Reading mutations in a minibinder for 5'-deoxynucleotidase

The target is 5'-deoxynucleotidase: MNGNNLENLEKIFDFLEVAEKLKSTLRYNKTTSGRQESTAEHSWRLALMIFMLADELKLEIDVSRAVKIALVHDLAEALTGDIDAILIAEGKISKEEKEIQEARAVEKIQQTLPALVGKEITALQNEYNENKTREAKFVKALDKIETLTQLAESGYKIYDKPEFIANYADKAVGEFPELLETLKIVKRKLKIEFKKGNIQWKKEYDNFCLT

The starting minibinder is: SPMTPLEKLAEEYKELTAQFRAALIANGFNPERVAQARISSLFDFAEAYVEMDPNDELEKLMKEIRKTKVLIFKELQ

In silico complex, binder last:
Amino acid sequence: MNGNNLENLEKIFDFLEVAEKLKSTLRYNKTTSGRQESTAEHSWRLALMIFMLADELKLEIDVSRAVKIALVHDLAEALTGDIDAILIAEGKISKEEKEIQEARAVEKIQQTLPALVGKEITALQNEYNENKTREAKFVKALDKIETLTQLAESGYKIYDKPEFIANYADKAVGEFPELLETLKIVKRKLKIEFKKGNIQWKKEYDNFCLT
Amino acid sequence: SPMTPLEKLAEEYKELTAQFRAALIANGFNPERVAQARISSLFDFAEAYVEMDPNDELEKLMKEIRKTKVLIFKELQ
Repeated sequence: MNGNNLENLEKIFDFLEVAEKLKSTLRYNKTTSGRQESTAEHSWRLALMIFMLADELKLEIDVSRAVKIALVHDLAEALTGDIDAILIAEGKISKEEKEIQEARAVEKIQQTLPALVGKEITALQNEYNENKTREAKFVKALDKIETLTQLAESGYKIYDKPEFIANYADKAVGEFPELLETLKIVKRKLKIEFKKGNIQWKKEYDNFCLT
Repeated sequence: SPMTPLEKLAEEYKELTAQFRAALIANGFNPERVAQARISSLFDFAEAYVEMDPNDELEKLMKEIRKTKVLIFKELQ
């Protein structure tokens, strides 16, 4: 058995312990059951939507790469910008020890990634953030559509600030207009929820302007 | 021993995100959901909110949080 291969497998499982925390890392949006959704569930449904819609719309994109971007797009943010997930991973220690160890926990998590896995995750995150490839634009547009779909499914009673919801995905879909008809379907569902809640559906919400 | 640059940035980030959560609640976001949600999810909704209803305090906090995140990334490399 190759010792380097076994060592890399063990590093992958160490990384999976970090990724497991996304199953309990909550988002602002709610499921239809009334609980706040997890980051892992969001990423899973985004990946599901990617391959189903790419197939239905007969898109000429690298579907496998788009699925990979979807699975990792929130993961790398925890390593570089969302300190709360790192603090949760440290568990409970004394207040002084916790404060001193916060920056060291960031270092420790960074050092646990296998070099090859870390390179791929970084490349996928960079592709998503740069938003230049068709795959990145597709994933960004569907990320917004998935969120908006969940809002429409969960219903008007959870809309704290309904005035920003209707156009939430417009800019991202403008950069990937093959999703325009998909956005129209979600907006029709959202409009029904606005009506149920006696929330004004403004004329500009029907504006799918791509300029 | 003195705090490292990364430790200073982490404390600044923690204070900025606490102020950001308080500002969201002051602007009508649900307090329980704000308290439980990961900051990146709150940031996404806040971006959509300020685009439709400009808010100087939220926009300033979001800029400072972005800046602090960039500085943390530099210290991690």

All structures and binding effects here come from computation, not from experiment.

Problem: The starting binder is the first reference. How do its mutations Lys14Asn, Ala37Trp and Phe73Thr affect it?

Solution: The design is predicted to bind far worse, with no reliable placement. In the reference, loop residue Ala37 rests against target Arg27 and Tyr28, where tryptophan may not fit. Binder Phe73 touches target Thr80, while Lys14 has no steady partner.

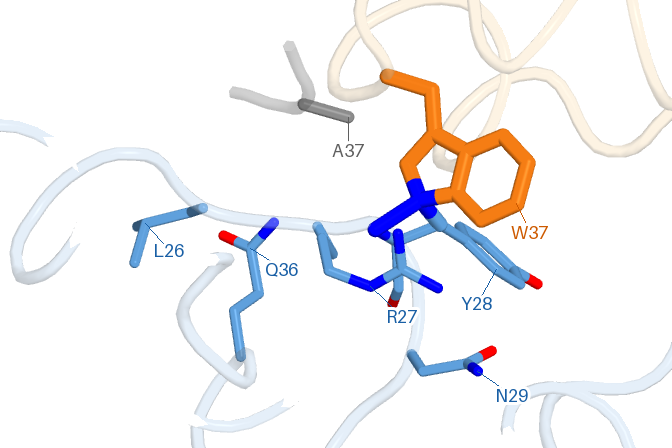
Ala37Trp near target Arg27 and Tyr28, with the old side chain gray, the new one orange and target residues blue. Only one of the repeated predictions is pictured each time, with dashes for its possible hydrogen bonds; the description keeps to bonds found in a majority of the models.

Problem: What about Lys14Ala, Asn30Ile and Lys69Glu?

Solution: Predicted binding is far worse, and the pose is uncertain. The backbone of binder Asn30 normally hydrogen-bonds to target Tyr28. Binder Lys69 lies against target Gly81, in an acidic stretch that might repel glutamate.

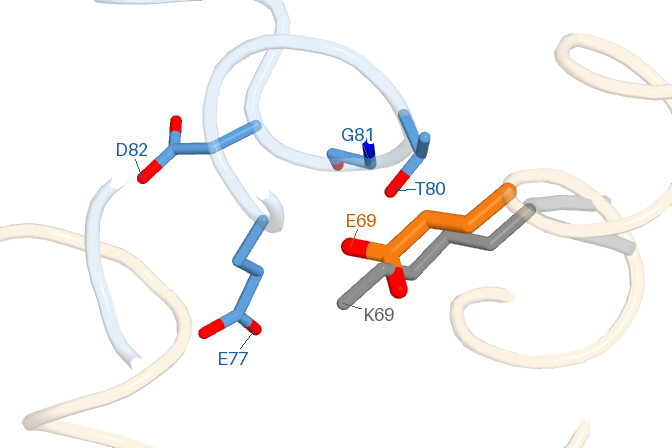
Lys69Glu, overlaid on the earlier pose, near target Glu77, Gly81 and Asp82.

Problem: What follows from Glu7Gln and Lys14Ala in the first helix, with Arg38Asn in a loop?

Solution: This design is predicted to bind better and becomes the reference. The pose shifts, and Ala14 meets target Leu87, a nonpolar partner suited to alanine. Asn38 gives up arginine's salt bridge to target Asp82, but keeps the backbone pairing with target Leu26 and adds a side-chain hydrogen bond to that backbone. Gln7 has no steady contact.

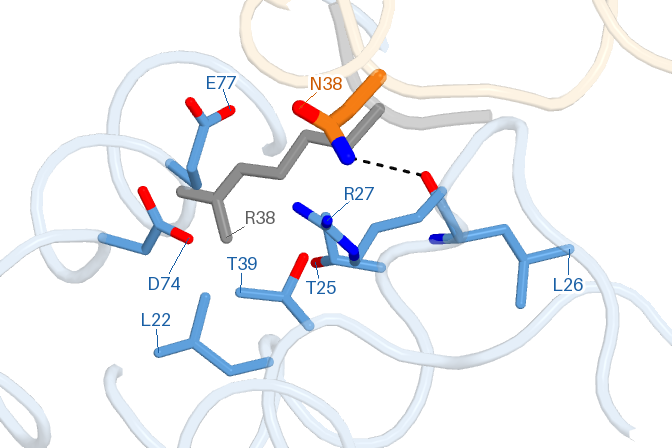
Arg38Asn near target Thr25, Leu26 and Glu77.

Problem: How do Glu11Lys, Asn30Ser and Ser40Gly fare?

Solution: The design is predicted to bind far better, so all three join the reference. Ser30 keeps the backbone bond to target Tyr28 and also nestles against it. Gly40 hydrogen-bonds through its backbone to target Glu77, perhaps because losing the side chain allows a closer approach. Lys11 only grazes target Ile86 and Glu102. Elsewhere, binder Leu6, Ala14 and Asn38 gain target Leu113, Ile86 and Thr80, respectively.

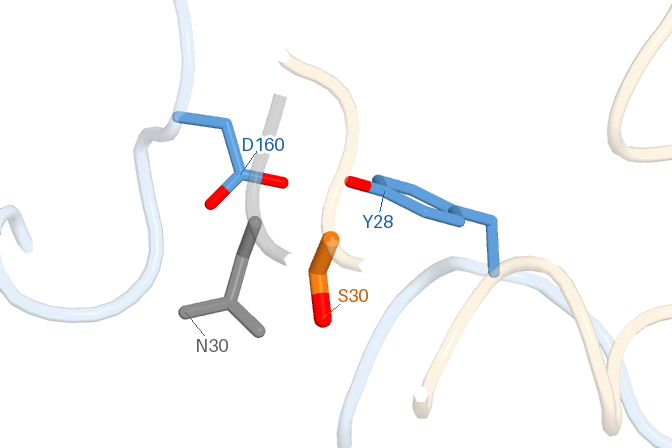
Asn30Ser beside target Tyr28 and Asp160.

Problem: What happens with Lys11Tyr, Arg33Asp and Asn38Thr?

Solution: Binding is predicted to be far worse, and no dependable pose emerges. Arg33, in the second helix, normally bonds to the backbones of target Tyr28 and Ile158 and pairs with target Asp160. Aspartate is probably too short and would face a like charge. Threonine may also disrupt Asn38's hydrogen bonds.

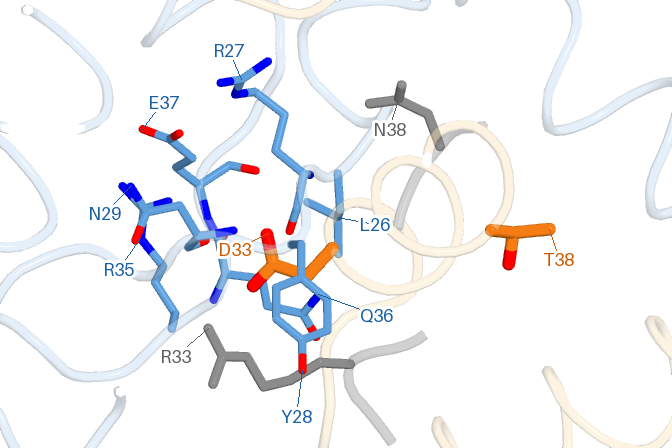
Arg33Asp and Asn38Thr, overlaid on the earlier pose, near target Leu26, Tyr28 and Gln36.

Problem: How does the reference respond to Ala37Ile, Asp44Tyr and Phe73Trp?

Solution: The mutant is predicted to bind far worse and cannot be placed confidently. The reference's Phe73, in the fourth helix, now sits among target Ala76, Leu79, Leu116 and Val117. Extra bulk there or at Ala37 could outweigh any relief from removing Asp44's charge near target Asp143.

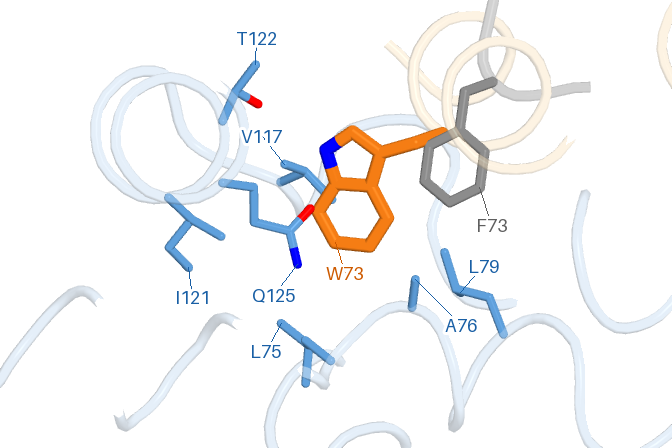
Phe73Trp among target Ala76, Leu79 and Val117.

Problem: What do Arg21Leu, Phe29Ile and Gln36His do?

Solution: They give far worse predicted binding and an unresolved pose. Leucine cannot keep Arg21's salt bridge to target Asp84, and isoleucine may poorly replace the Phe29 ring against target Tyr28, Lys161 and Phe164. Binder Gln36 has little contact to lose.

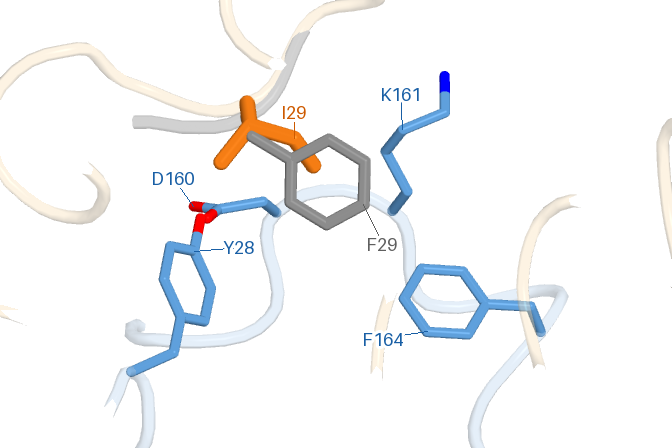
Phe29Ile, overlaid on the earlier pose, near target Tyr28, Lys161 and Phe164.

Problem: Where do Ser30Asn, Gln36Arg and Phe73Leu lead?

Solution: The design is predicted to bind about as well, and the reference stays. Asn30 retains the backbone bond to target Tyr28, and Arg36 leans on target Leu26. Leu73 holds target Leu116 and Val117 but loses Ala76 and Leu79. New contacts from binder Leu6 and Phe45 to target Ile109 and Leu151 may compensate.

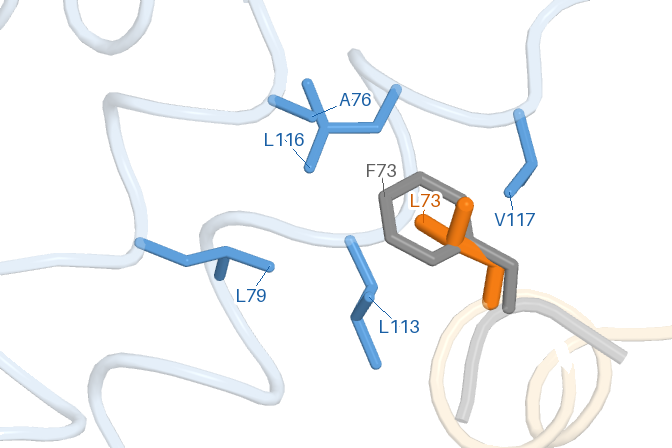
Phe73Leu near target Leu79, Leu116 and Val117.

Problem: What is the effect of Ala37Ile with Gly40Glu and Phe45Asp in the third helix?

Solution: Far worse binding is predicted, without a trustworthy pose. Phe45 normally lies among target Tyr28, Thr147, Phe164 and Tyr168, where burying aspartate is probably costly. Glu40 would also bring negative charge toward target Glu77, and Ile37 may crowd the loop.

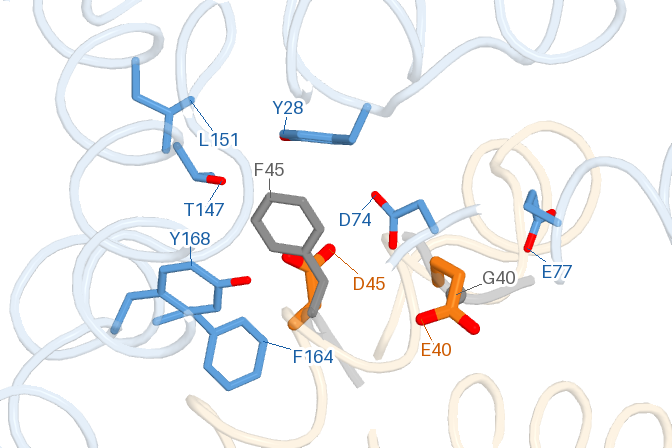
Phe45Asp and Gly40Glu with target Tyr28, Glu77, Phe164 and Tyr168.

Problem: What if Gln7Glu, Ala14Lys and Asn38Arg restore three starting residues?

Solution: The result is predicted to bind far worse. The pose shifts and the first helix loses contacts: position 7 with target Val106, position 14 with target Ile83, Ile86 and Leu87, Leu6 with target Gln110 and Leu113, and Arg21 with target Asp84. Arg38 forms salt bridges to target Asp74 and Glu77 but approaches the target's positive Arg27. The new bridges apparently cannot repay those losses.

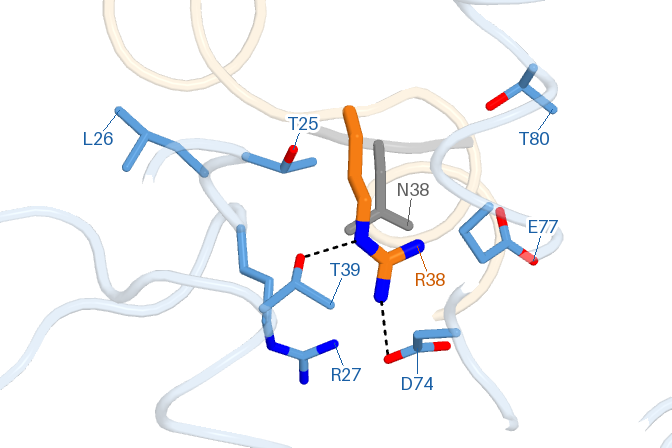
Asn38Arg near target Arg27, Asp74 and Glu77.

Problem: How does a design with Arg21Phe, Asn27Trp and Asn38Tyr compare?

Solution: Its predicted binding is far worse, and its placement is unclear. Phe21 cannot form a salt bridge to target Asp84, and tyrosine may be too large for Asn38's niche by target Leu26 and Thr39. Binder Asn27 only brushes target Lys161 in the reference.

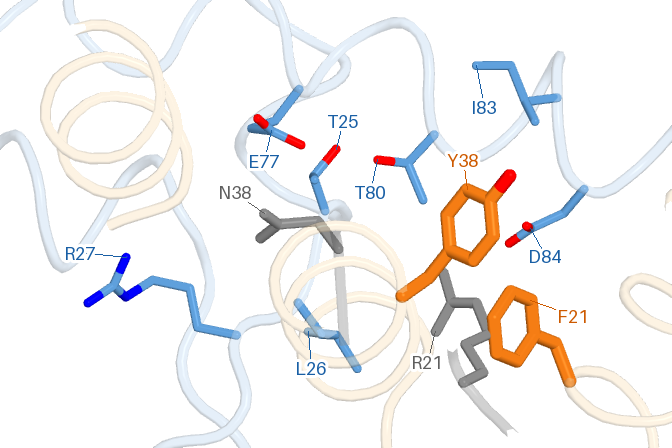
Asn38Tyr and Arg21Phe, overlaid on the earlier pose, near target Leu26, Glu77 and Asp84.

Problem: What comes of Tyr13Leu, Arg33Ala and Asn38Thr?

Solution: The design is predicted to bind far worse, with no settled pose. Alanine cannot supply Arg33's side-chain bonds, a plausible cause. However, Asn38's network and Tyr13's contact with target Ile83 are also at stake, so no single mutation can be blamed.

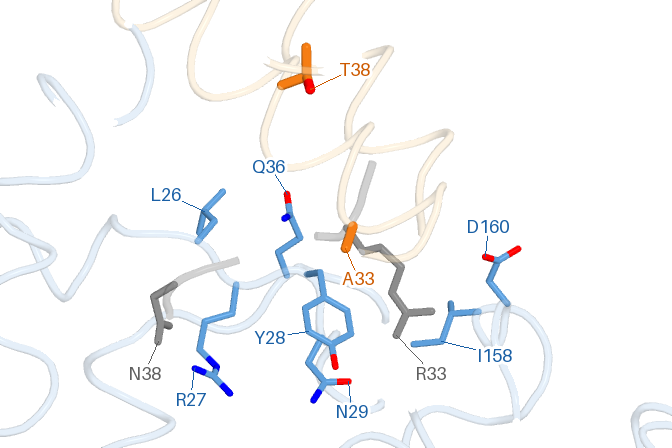
Arg33Ala and Asn38Thr near target Leu26, Tyr28, Ile158 and Asp160.

Problem: How about Phe29Trp, Val34Met and Asn38Asp?

Solution: The prediction is far worse binding. Trp29 keeps phenylalanine's partners, but Met34 scarcely reaches target Tyr28, which valine touches. Asp38 loses the side-chain bonds to target Leu26 and Thr39 and sits near target Glu77, suggesting that asparagine's shape is insufficient without its neutral, hydrogen-donating amide.

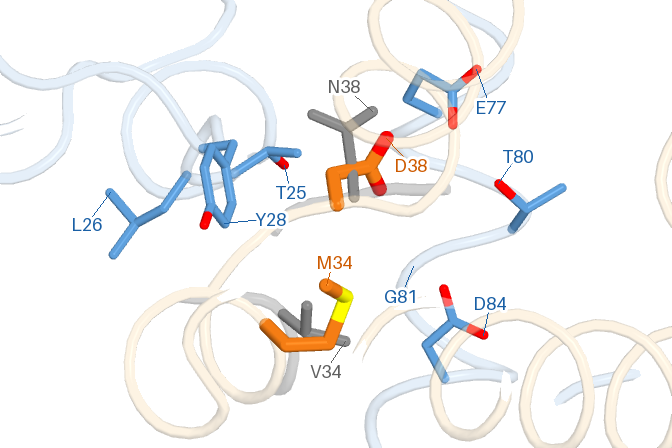
Asn38Asp and Val34Met near target Leu26, Tyr28 and Glu77.

Problem: What changes with Phe29Tyr, Ile39Val and Phe45Arg?

Solution: This design is predicted to bind worse. Arg45 retains only target Tyr28 among phenylalanine's partners, and Tyr29 loses target Phe164. Binder position 39 stays peripheral, so thinner packing on the target's aromatic patch is the likelier explanation.

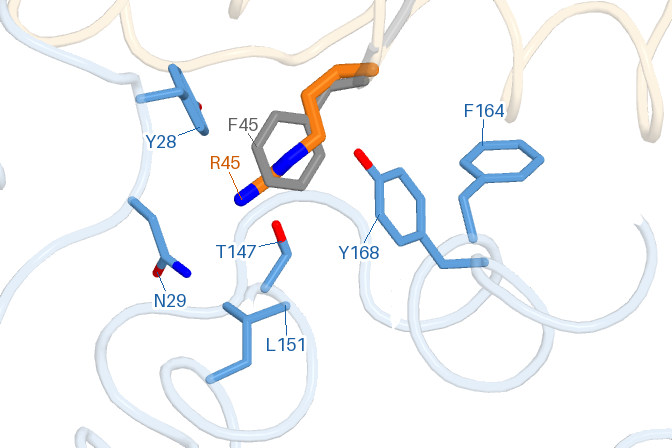
Phe45Arg near target Tyr28, Thr147, Phe164 and Tyr168.

Problem: What results from Arg33Phe, Asn38Arg and Ser41Tyr?

Solution: Modelled binding is far worse, with no convincing arrangement. Phenylalanine lacks Arg33's charge and side-chain hydrogen bonding. Binder Ser41 normally tucks against target Arg27 and bonds to the target's Tyr28 backbone, a space tyrosine probably overfills. Arg38 may add repulsion from target Arg27.

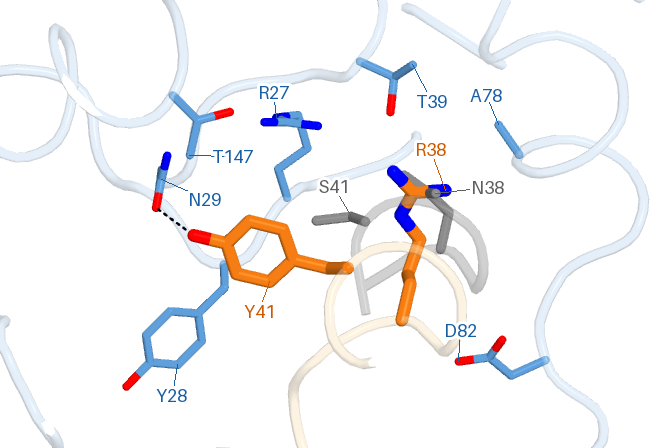
Asn38Arg and Ser41Tyr near target Arg27, Tyr28 and Asp82.

Problem: How do Val34Leu, Ile39Leu and Asp44Pro turn out?

Solution: The design is predicted to bind far worse. Leu34 still touches target Tyr28, while Leu39 and Pro44 have no steady partners. Proline removes the like charge near target Asp143 but may distort the third helix. The pose shifts, and binder Leu6 and Gln7 lose contacts.

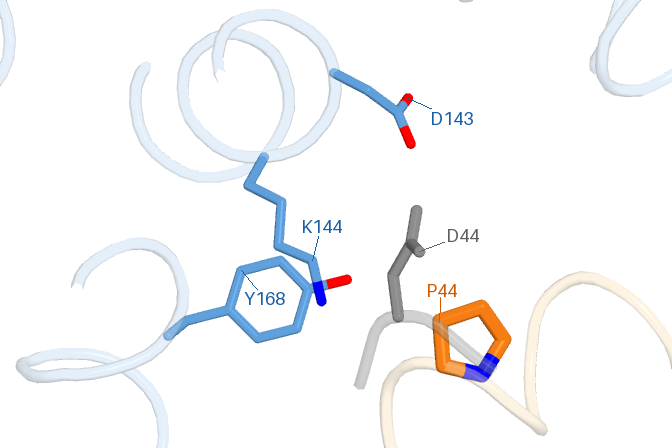
Asp44Pro near target Asp143, Lys144 and Tyr168.

The best design overall carries Glu7Gln, Glu11Lys, Lys14Ala, Asn30Ser, Arg38Asn and Ser40Gly. It has a confidently modelled interface and is predicted to bind far better than the start.

Its sequence is: SPMTPLQKLAKEYAELTAQFRAALIANGFSPERVAQANIGSLFDFAEAYVEMDPNDELEKLMKEIRKTKVLIFKELQ

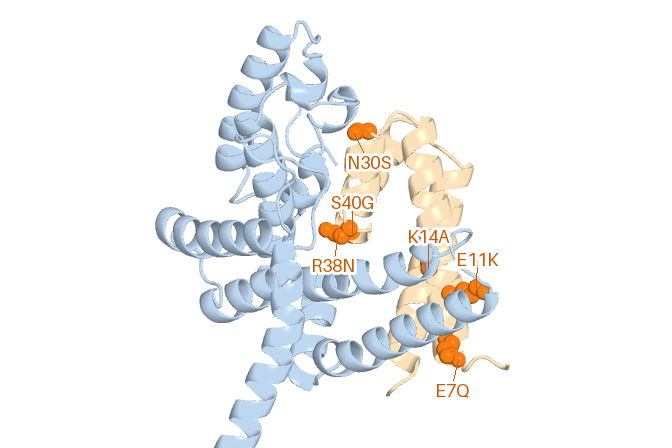
The final complex, with the target pale blue, the binder pale orange and side chains that differ from the start as orange spheres.

Because mutations come in groups, the preferences at single positions are inferences. The predictions favor a close fit around the target's loop from Thr25 to Lys30: arginine at binder position 33 to reach target Asp160 and nearby backbone, asparagine at 38 to bond with target Leu26 and Thr39, and small residues at 37, 40 and 41. They also favor phenylalanine at binder positions 29 and 45, against target Tyr28 and Phe164.

Around that center, they favor binder Ala14 against target Ile83, Ile86 and Leu87, binder Arg21 opposite target Asp84, and nonpolar residues at binder positions 6 and 73, facing target Leu113 and Val117, respectively. They disfavor bulk at the small positions, charge at binder positions 14, 38 and 45, loss of Arg33, acidic groups near target Glu77, and proline within the binder's third helix.